Student: The target is an adhesin from Brevibacillus: MEIHQHDQLMAVMEKEFRGQAAEIQFTQWDSDGEDEEVTQFRGELIDVRLSDNEFGEKDLQLSFAVDGDQVVDILMEIPADEEDLAAFADGRLSIFGTEAEIVLKR

The starting binder is a nanobody: EVQLVESGGGLVQPGGSLRLSCAASGFSFKFYEMSWVRQAPGKGLEWIGRIAHADRKSYNPSLQSLVTISRDNSKNTLYLQMNSLRAEDTATYYCARGMIGEIDYDYWGQGTTVTVSS

Backbone model:
């Protein structure tokens, strides 16, 4: 399922991942795309927020509960315009940000 | 049904060049990280490199000067350009669809064989 609208993305995260244990991969790169940083962990999605930012795009914040009573917050910018926001199939959600990408797999 | 089909392998002389193709079907190709992996006769798998969404690339440092990965999302096709080929580049070359981690792939092609010999 290709996701092209923010409301659809929010609905998929709430319906399919909220309260579910998942494997998480968060990949970040600089503005020229050469230096990648990859973070991997297992966690449970407990909160998701979407807001406008000062650059005309949107900020997506994901909060995960992780073992040991820790919370991992992921903040990434996603396009404000429709097109290529995410893909969901077989329990795998990939979200495509402007300088980051996150994969959730349950 | 997800399918990956490699092609373009064959016999090539040392110092030569070759471009491999991987035709993808059954999924939204442009959204997936794709990788090239090779296996020389009697050896283990060796990761060559990957290309992610929006053509972000990363390569095995030992091969990065010899290879270029590209994709054409309008044709659902992944490419591997190899240059200055050596006998040790003789291998079966696979394309794979990425999941999480360097070797965590959920679908593989059948492979295409490259032989570098005079």
């Amino acid at each position: 399922m290709e996701i092209h609208q923010h409301d659809q993305l929010m609905a998929v995260m709430e319906k399919e991942f909220r309260g579910q244990a998942a494997e998480i991969q968060f990949t970040q790169w600089d503005s020229d795309g050469e230096d990648e940083e990859v973070t991997q962990f297992r966690g449970e999605l407990i909160d998701v927020r979407l807001s406008d930012n000062e650059f005309g795009e949107k900020d997506l914040q994901l909060s995960f509960a992780v073992d040991g009573d820790q919370v991992v917050d992921i903040l990434m910018e996603i396009p404000a315009d429709e097109e290529d926001l995410a893909a969901f199939a077989d329990g795998r959600l990939s979200i495509f940000g402007t300088e980051a990408e996150i994969v959730l797999k349950r | 049904e997800v399918q990956l089909v490699e092609s373009g392998g064959g016999l090539v002389q040392p110092g030569g060049s070759l471009r491999l193709s991987c035709a993808a079907s059954g999924f939204s190709f442009k959204f997936y990280e794709m990788s090239w992996v090779r296996q020389a006769p009697g050896k283990g798998l060796e990761w060559i490199g990957r290309i992610a969404h929006a053509d972000r690339k990363s390569y095995n440092p030992s091969l990065q000067s010899l290879v270029t990965i590209s994709r054409d999302n309008s044709k659902n096709t992944l490419y591997l350009q190899m240059n200055s080929l050596r006998a040790e580049d003789t291998a079966t070359y696979y394309c794979a669809r990425g999941m999480i981690g360097e070797i965590d792939y959920d679908y593989w092609g059948q492979g295409t064989t490259v032989t570098v010999s005079s």

How does it sit on the target?

Tutor: It has no reliably predicted position, so we can't assign it contacts. All structures and binding effects here are computed rather than measured, and may be mistaken. Numbering is sequential along each chain, not by an antibody scheme. Each trial mutates the baseline, the best design so far.

Student: Would Ser28His/Lys30Gln, in the binder's CDR1 loop, hurt binding?

Tutor: Yes, it's predicted to hurt. The pair adds a ring and removes a positive charge, but the placement stays uncertain, so no contact explains the drop.

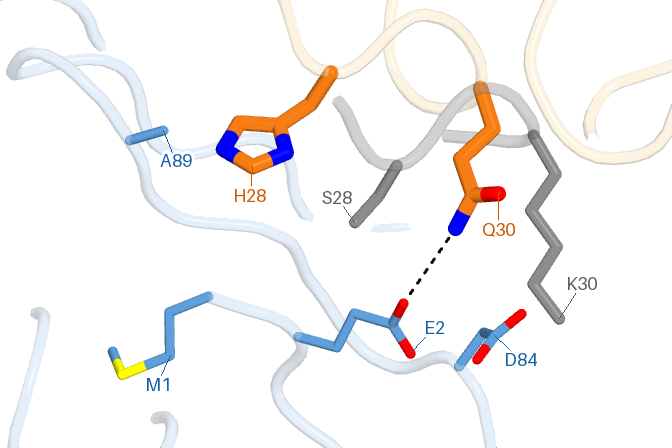
Ser28His/Lys30Gln, with old side chains gray, new ones orange, and target residues, including Glu2 and Asp84, blue. These views use one predicted model apiece and draw its polar contacts as dashes; the description keeps to bonds found in a majority of the models.

Student: Does His53Val/Ile100His, in CDR2 and CDR3, outperform the baseline?

Tutor: No, it's expected to underperform. One loop loses a polar ring and the other gains one, with no dependable pose to show which matters.

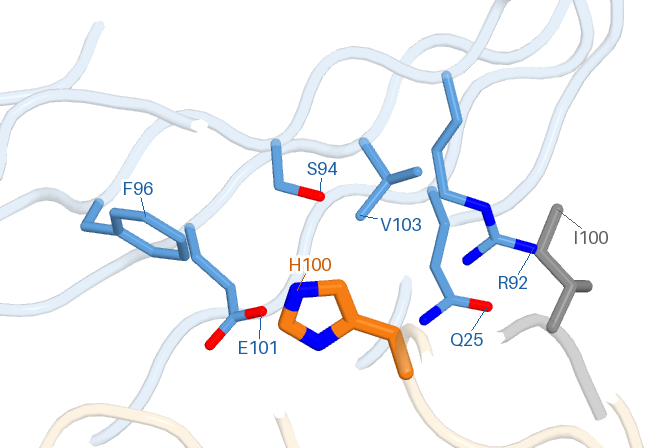
Ile100His near target Gln25, Arg92 and Val103, with the old binder overlaid on the new pose.

Student: What happens with Arg56Val/Met99Trp, also in CDR2 and CDR3?

Tutor: Predicted binding decreases. Lost charge or added bulk could be responsible, but the binder's position remains unresolved.

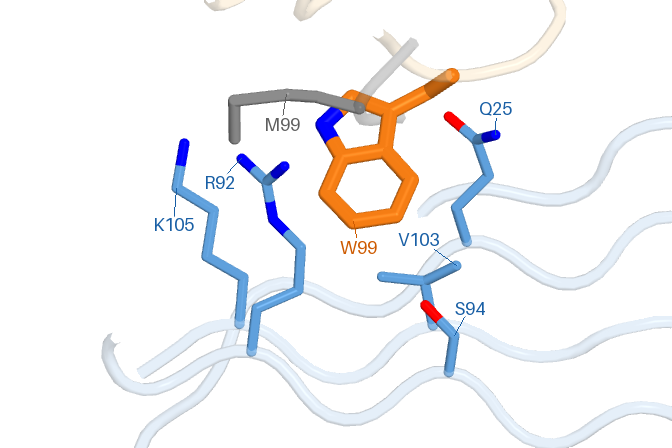
Met99Trp near target Arg92 and Lys105, with the old binder overlaid on the new pose.

Student: Would Lys30Arg/Arg56Tyr bind better or worse than the baseline?

Tutor: Worse; modelled binding drops. Position 30 stays positive while 56 becomes neutral and aromatic, again without a trustworthy interface.

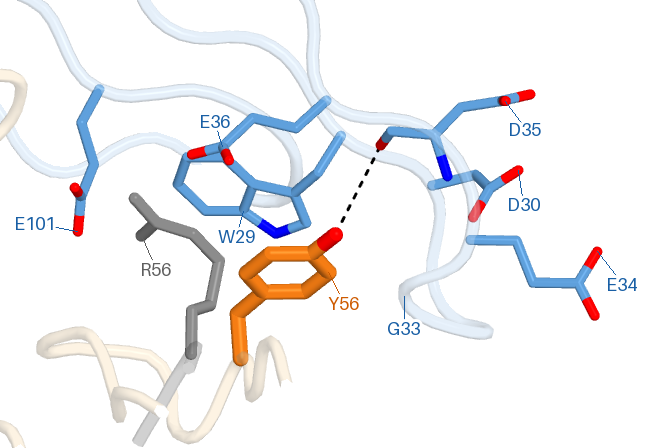
Arg56Tyr near target Trp29, Glu36 and Glu101.

Student: I can only afford improvements. Does Arg56Glu/Met99Glu qualify?

Tutor: It doesn't; computed binding goes down. Two new carboxylates might be repelled by this acidic target, though without a settled pose that is conjecture.

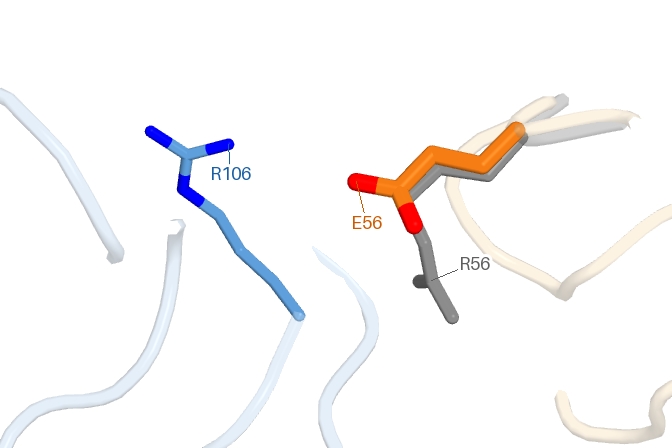
Arg56Glu and target Arg106, with the old binder overlaid on the new pose.

Student: Is Lys30His/Glu33Asn, in CDR1, worse than the baseline?

Tutor: Yes, it's predicted to be worse. Two charged residues become largely neutral, and there are no reliable contacts to interpret.

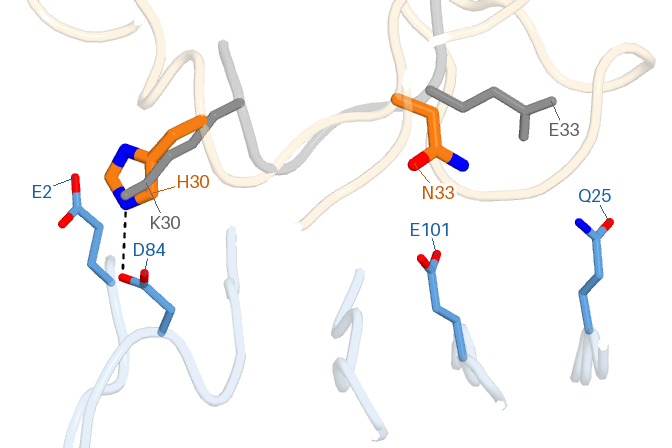
Lys30His/Glu33Asn near target Glu2, Gln25, Asp84 and Glu101.

Student: Would Phe31Trp/Glu33Gln, in the same loop, hurt?

Tutor: Yes, it's expected to. A larger ring and a neutral amide leave the placement unclear. The starting design remains the baseline.

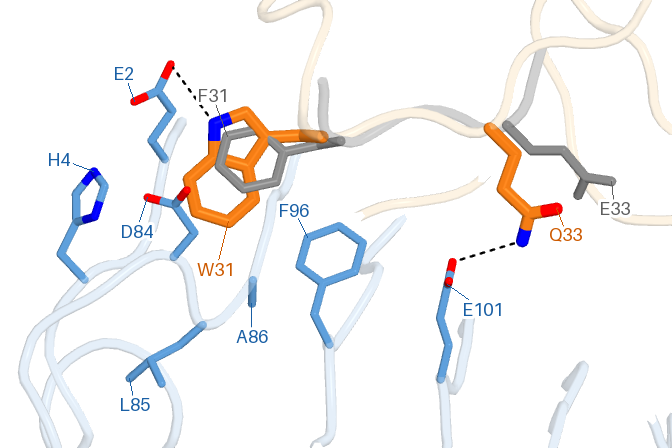
Phe31Trp/Glu33Gln near target Asp84, Phe96 and Glu101.

Student: Does His53Phe/Ser58Lys, in CDR2, outperform it?

Tutor: Yes, it's predicted to, and both mutations carry forward. There is now a credible pose, with the binder's Phe53 against target Asp84 and Phe96, while its Lys58 makes no lasting contact. Aromatic packing may help, as may extra positive charge near an acidic surface; this trial can't separate them.

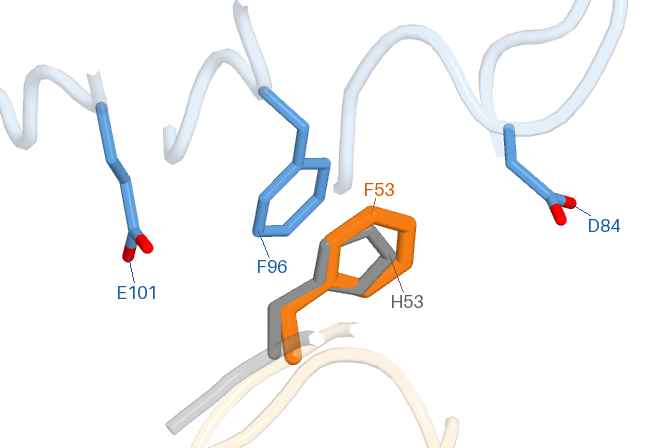
His53Phe near target Asp84, Phe96 and Glu101.

Student: In CDR3, Gly98 grazes target Arg92, and Ile100 rests against target Glu23, Val103 and Lys105. What happens with Gly98Tyr/Ile100Ser?

Tutor: Predicted binding stays put, and so does the baseline. Tyr98 packs against and hydrogen-bonds to target Gln25, and the binder's Met99 gains a backbone hydrogen bond to target Arg92. Ser100 only brushes Gln25, so lost packing may cancel those gains.

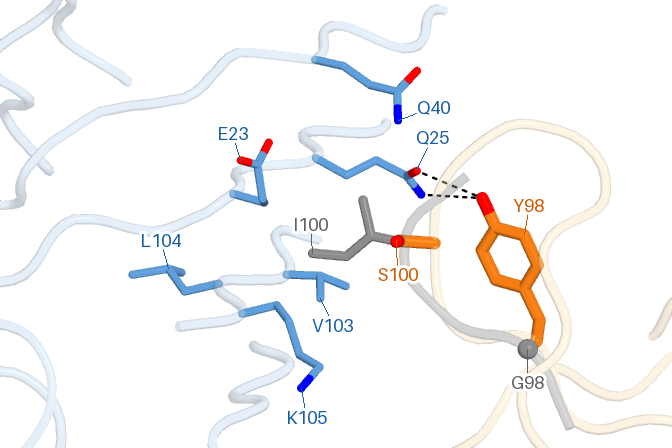
Gly98Tyr/Ile100Ser near target Glu23, Gln25, Val103 and Lys105.

Student: In CDR2, Arg50 forms a salt bridge with target Glu36, and Phe53 touches target Asp84 and Phe96. If I order Arg50Tyr/Phe53Ile, should I expect better or worse binding?

Tutor: Far worse, by the prediction, and the binder no longer has a clear position. Tyrosine can't keep the salt bridge, and isoleucine lacks the flat aromatic face. Either loss could contribute.

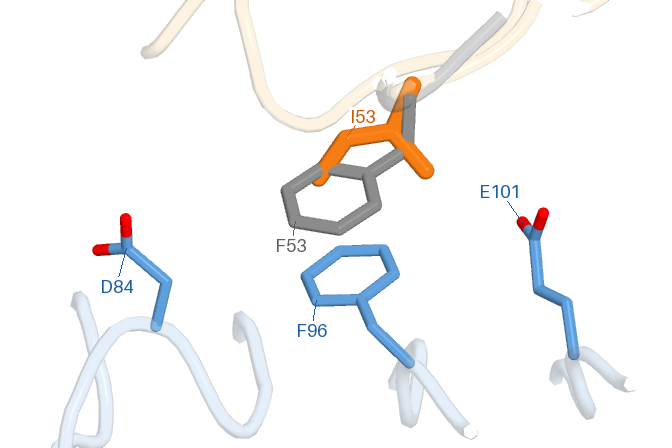
Phe53Ile near target Asp84, Phe96 and Glu101.

Student: The binder's Phe31 lies against target Glu2, Asp84, Ala87 and Phe96, and its Ile100 against Glu23, Val103 and Lys105. Does Phe31Ala/Ile100Leu qualify as an improvement?

Tutor: It qualifies; predicted binding goes up, making this the baseline. Ala31 keeps only target Phe96, Leu100 keeps Glu23 and Val103, and the binder's Ser28 loses touch with target Glu2. Meanwhile, its Met99 backbone gains a hydrogen bond to target Arg92. Perhaps the loops settle better with less bulk, but neither mutation can take the credit alone.

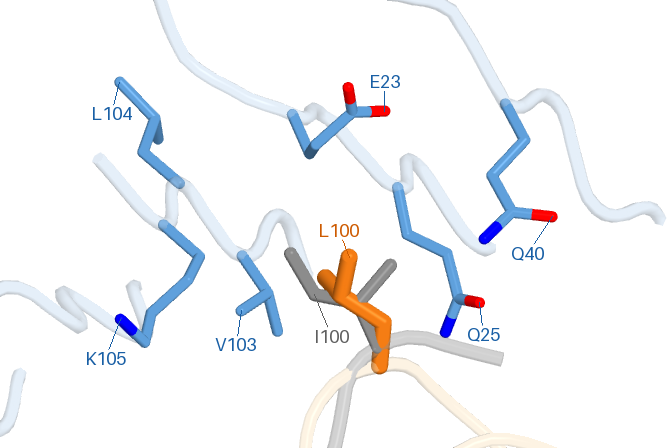
Ile100Leu near target Glu23, Val103 and Lys105.

Student: The binder's Phe53 still meets target Asp84 and Phe96, while its Met99, besides that backbone bond, leans on target Arg92 and Lys105. Is Phe53His/Met99Leu worse?

Tutor: No, they're predicted to be comparable, so the baseline stands. His53 keeps the Phe96 contact and hydrogen-bonds to Asp84. Leu99 retains the backbone bond but loses the packing. The effects may offset each other, or both may be small.

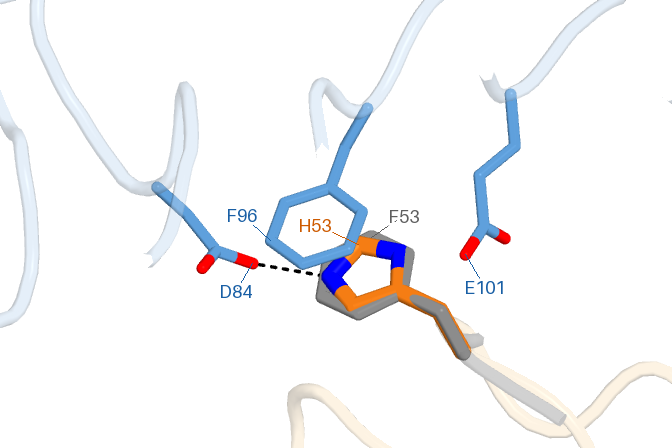
Phe53His near target Asp84, Phe96 and Glu101.

Student: The binder's Arg56 lies against target Trp29 and forms salt bridges with Glu36 and Glu101. Would Arg56Ser hurt?

Tutor: Yes, it's predicted to hurt badly, and the pose becomes uncertain. Short, neutral serine presumably can neither pair with the two carboxylates nor cover the tryptophan ring. That fits the earlier drops with valine, tyrosine and glutamate here, although each came with a second mutation.

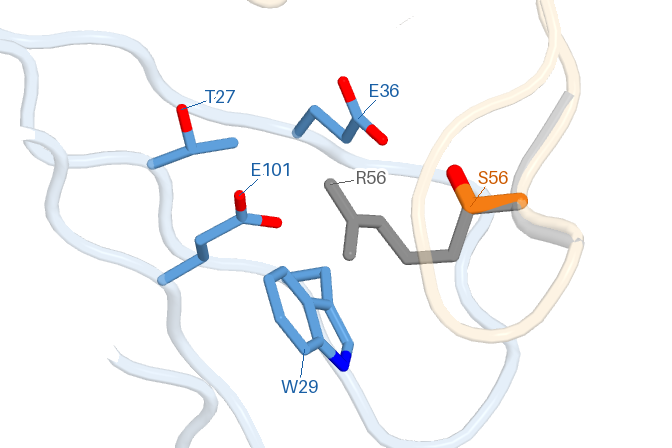
Arg56Ser near target Trp29, Glu36 and Glu101, with the variant overlaid on the baseline's pose.

Student: The binder's Met99 contacts target Arg92 and Lys105, with a backbone hydrogen bond to the former. Does Met99Asp outperform the baseline?

Tutor: Yes, it outperforms in the modelling and becomes the baseline. Asp99 forms salt bridges with both residues and still packs against Lys105, so matching this positive patch probably explains the gain. Glutamate here came with the loss of Arg56, which may have masked any benefit. Elsewhere, the binder's Lys30 meets target Phe96, its Ala31 backbone bonds to Arg92, and its Phe53 trades target Asp84 for Trp29.

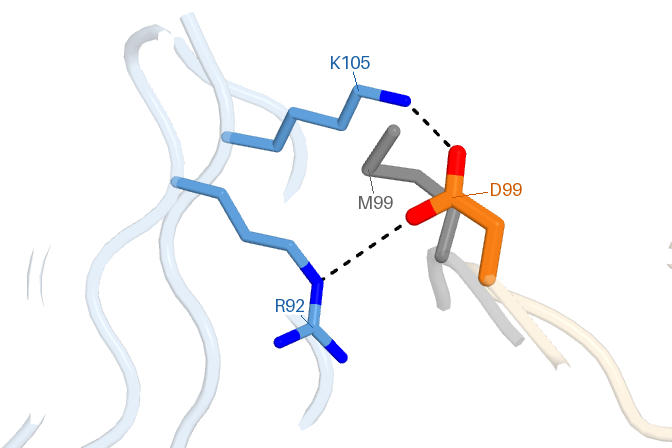
Met99Asp near target Arg92 and Lys105.

Student: In CDR3, Leu100 now touches target Gln25, Val103 and Lys105, while the binder's Ile103 has no consistent partner. What happens with Leu100Ile/Ile103Thr?

Tutor: Predicted binding increases, and both are kept. Ile100 holds those contacts and adds target Glu23; Thr103 makes no stable contact. The binder's Asp99 gains packing against target Arg92, though its Arg56 loses packing against Glu36 and its Gly101 loses a backbone bond to Gln25. Isoleucine may fit better here, or threonine may act indirectly through the loop. Since the reverse swap at 100 also belonged to an improving pair, neither isomer is clearly superior.

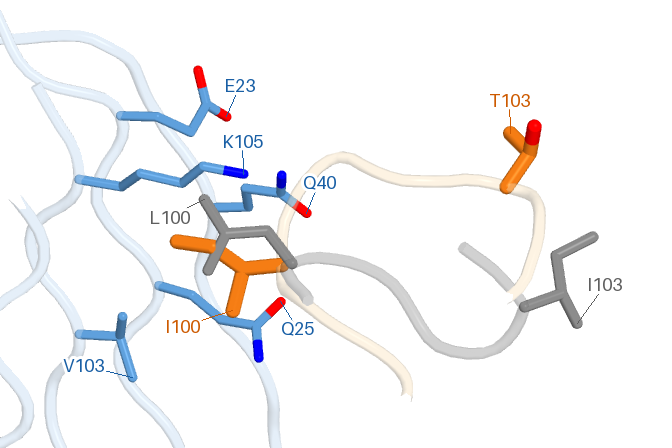
Leu100Ile/Ile103Thr near target Glu23, Gln25, Val103 and Lys105.

Student: The binder's Phe53 sits against target Trp29, Phe96 and Glu101, and its Ile100 against Glu23, Gln25, Val103 and Lys105. Would Phe53Val/Ile100Met bind better or worse?

Tutor: Worse; expected binding drops. Val53 no longer reaches Trp29, the binder's Lys58 loses a salt bridge it has by now formed with target Glu36, and its Asp99 loses packing against Arg92. Met100 adds target Ile24, and the binder's Asp99 and Gly101 gain backbone bonds to Arg92 and Gln25 respectively, apparently too little to compensate.

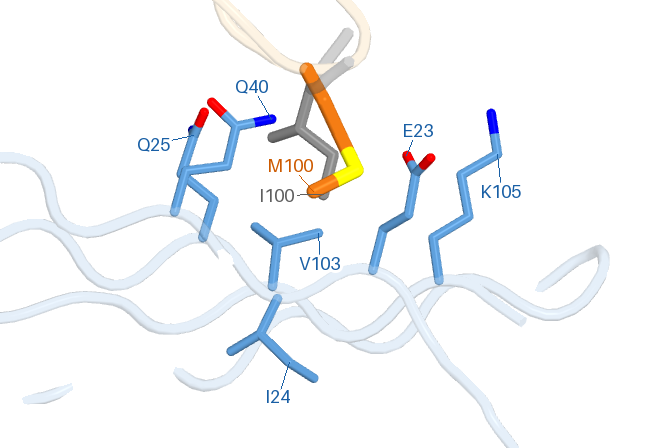
Ile100Met near target Glu23, Ile24, Gln25 and Val103.

Student: Which design comes out best overall?

Tutor: The one carrying Phe31Ala/His53Phe/Ser58Lys/Met99Asp/Ile103Thr, with isoleucine back at 100. It is predicted to bind far better than the start, through a confidently modelled interface lying mostly on the target's strands.

Its sequence is: EVQLVESGGGLVQPGGSLRLSCAASGFSFKAYEMSWVRQAPGKGLEWIGRIAFADRKKYNPSLQSLVTISRDNSKNTLYLQMNSLRAEDTATYYCARGDIGETDYDYWGQGTTVTVSS

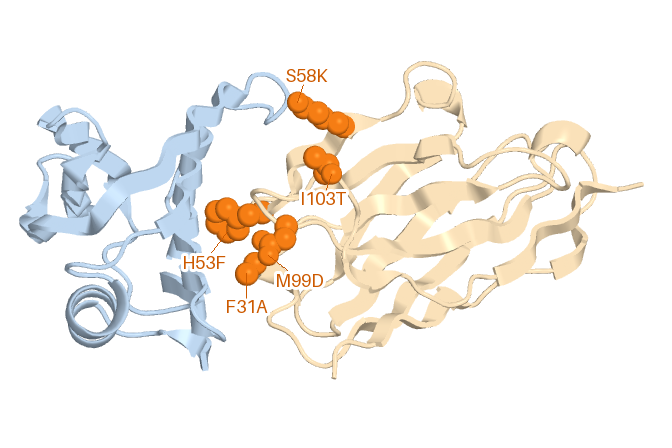
The final complex, with the target pale blue, the binder pale orange, and side chains that differ from the start as orange spheres.

Student: So what does this target want from a binder?

Tutor: The predictions favor charges matched patch by patch. In CDR2, positive Arg50, Arg56 and Lys58 all pair with target Glu36, and Arg56 also reaches Glu101 and Trp29. In CDR1, Lys30 pairs with target Asp84. In CDR3, negative Asp99 pairs with target Arg92 and Lys105, and the binder's Glu102 joins it at Lys105. Arg56 and Asp99 have the clearest support, coming from single mutations.

For packing, they favor a ring at binder position 53 against target Phe96, and isoleucine or leucine at 100 against target Val103, while small alanine suffices at 31. They argue against removing Arg56 and, less certainly, against replacing Arg50 or putting a branched aliphatic residue at 53.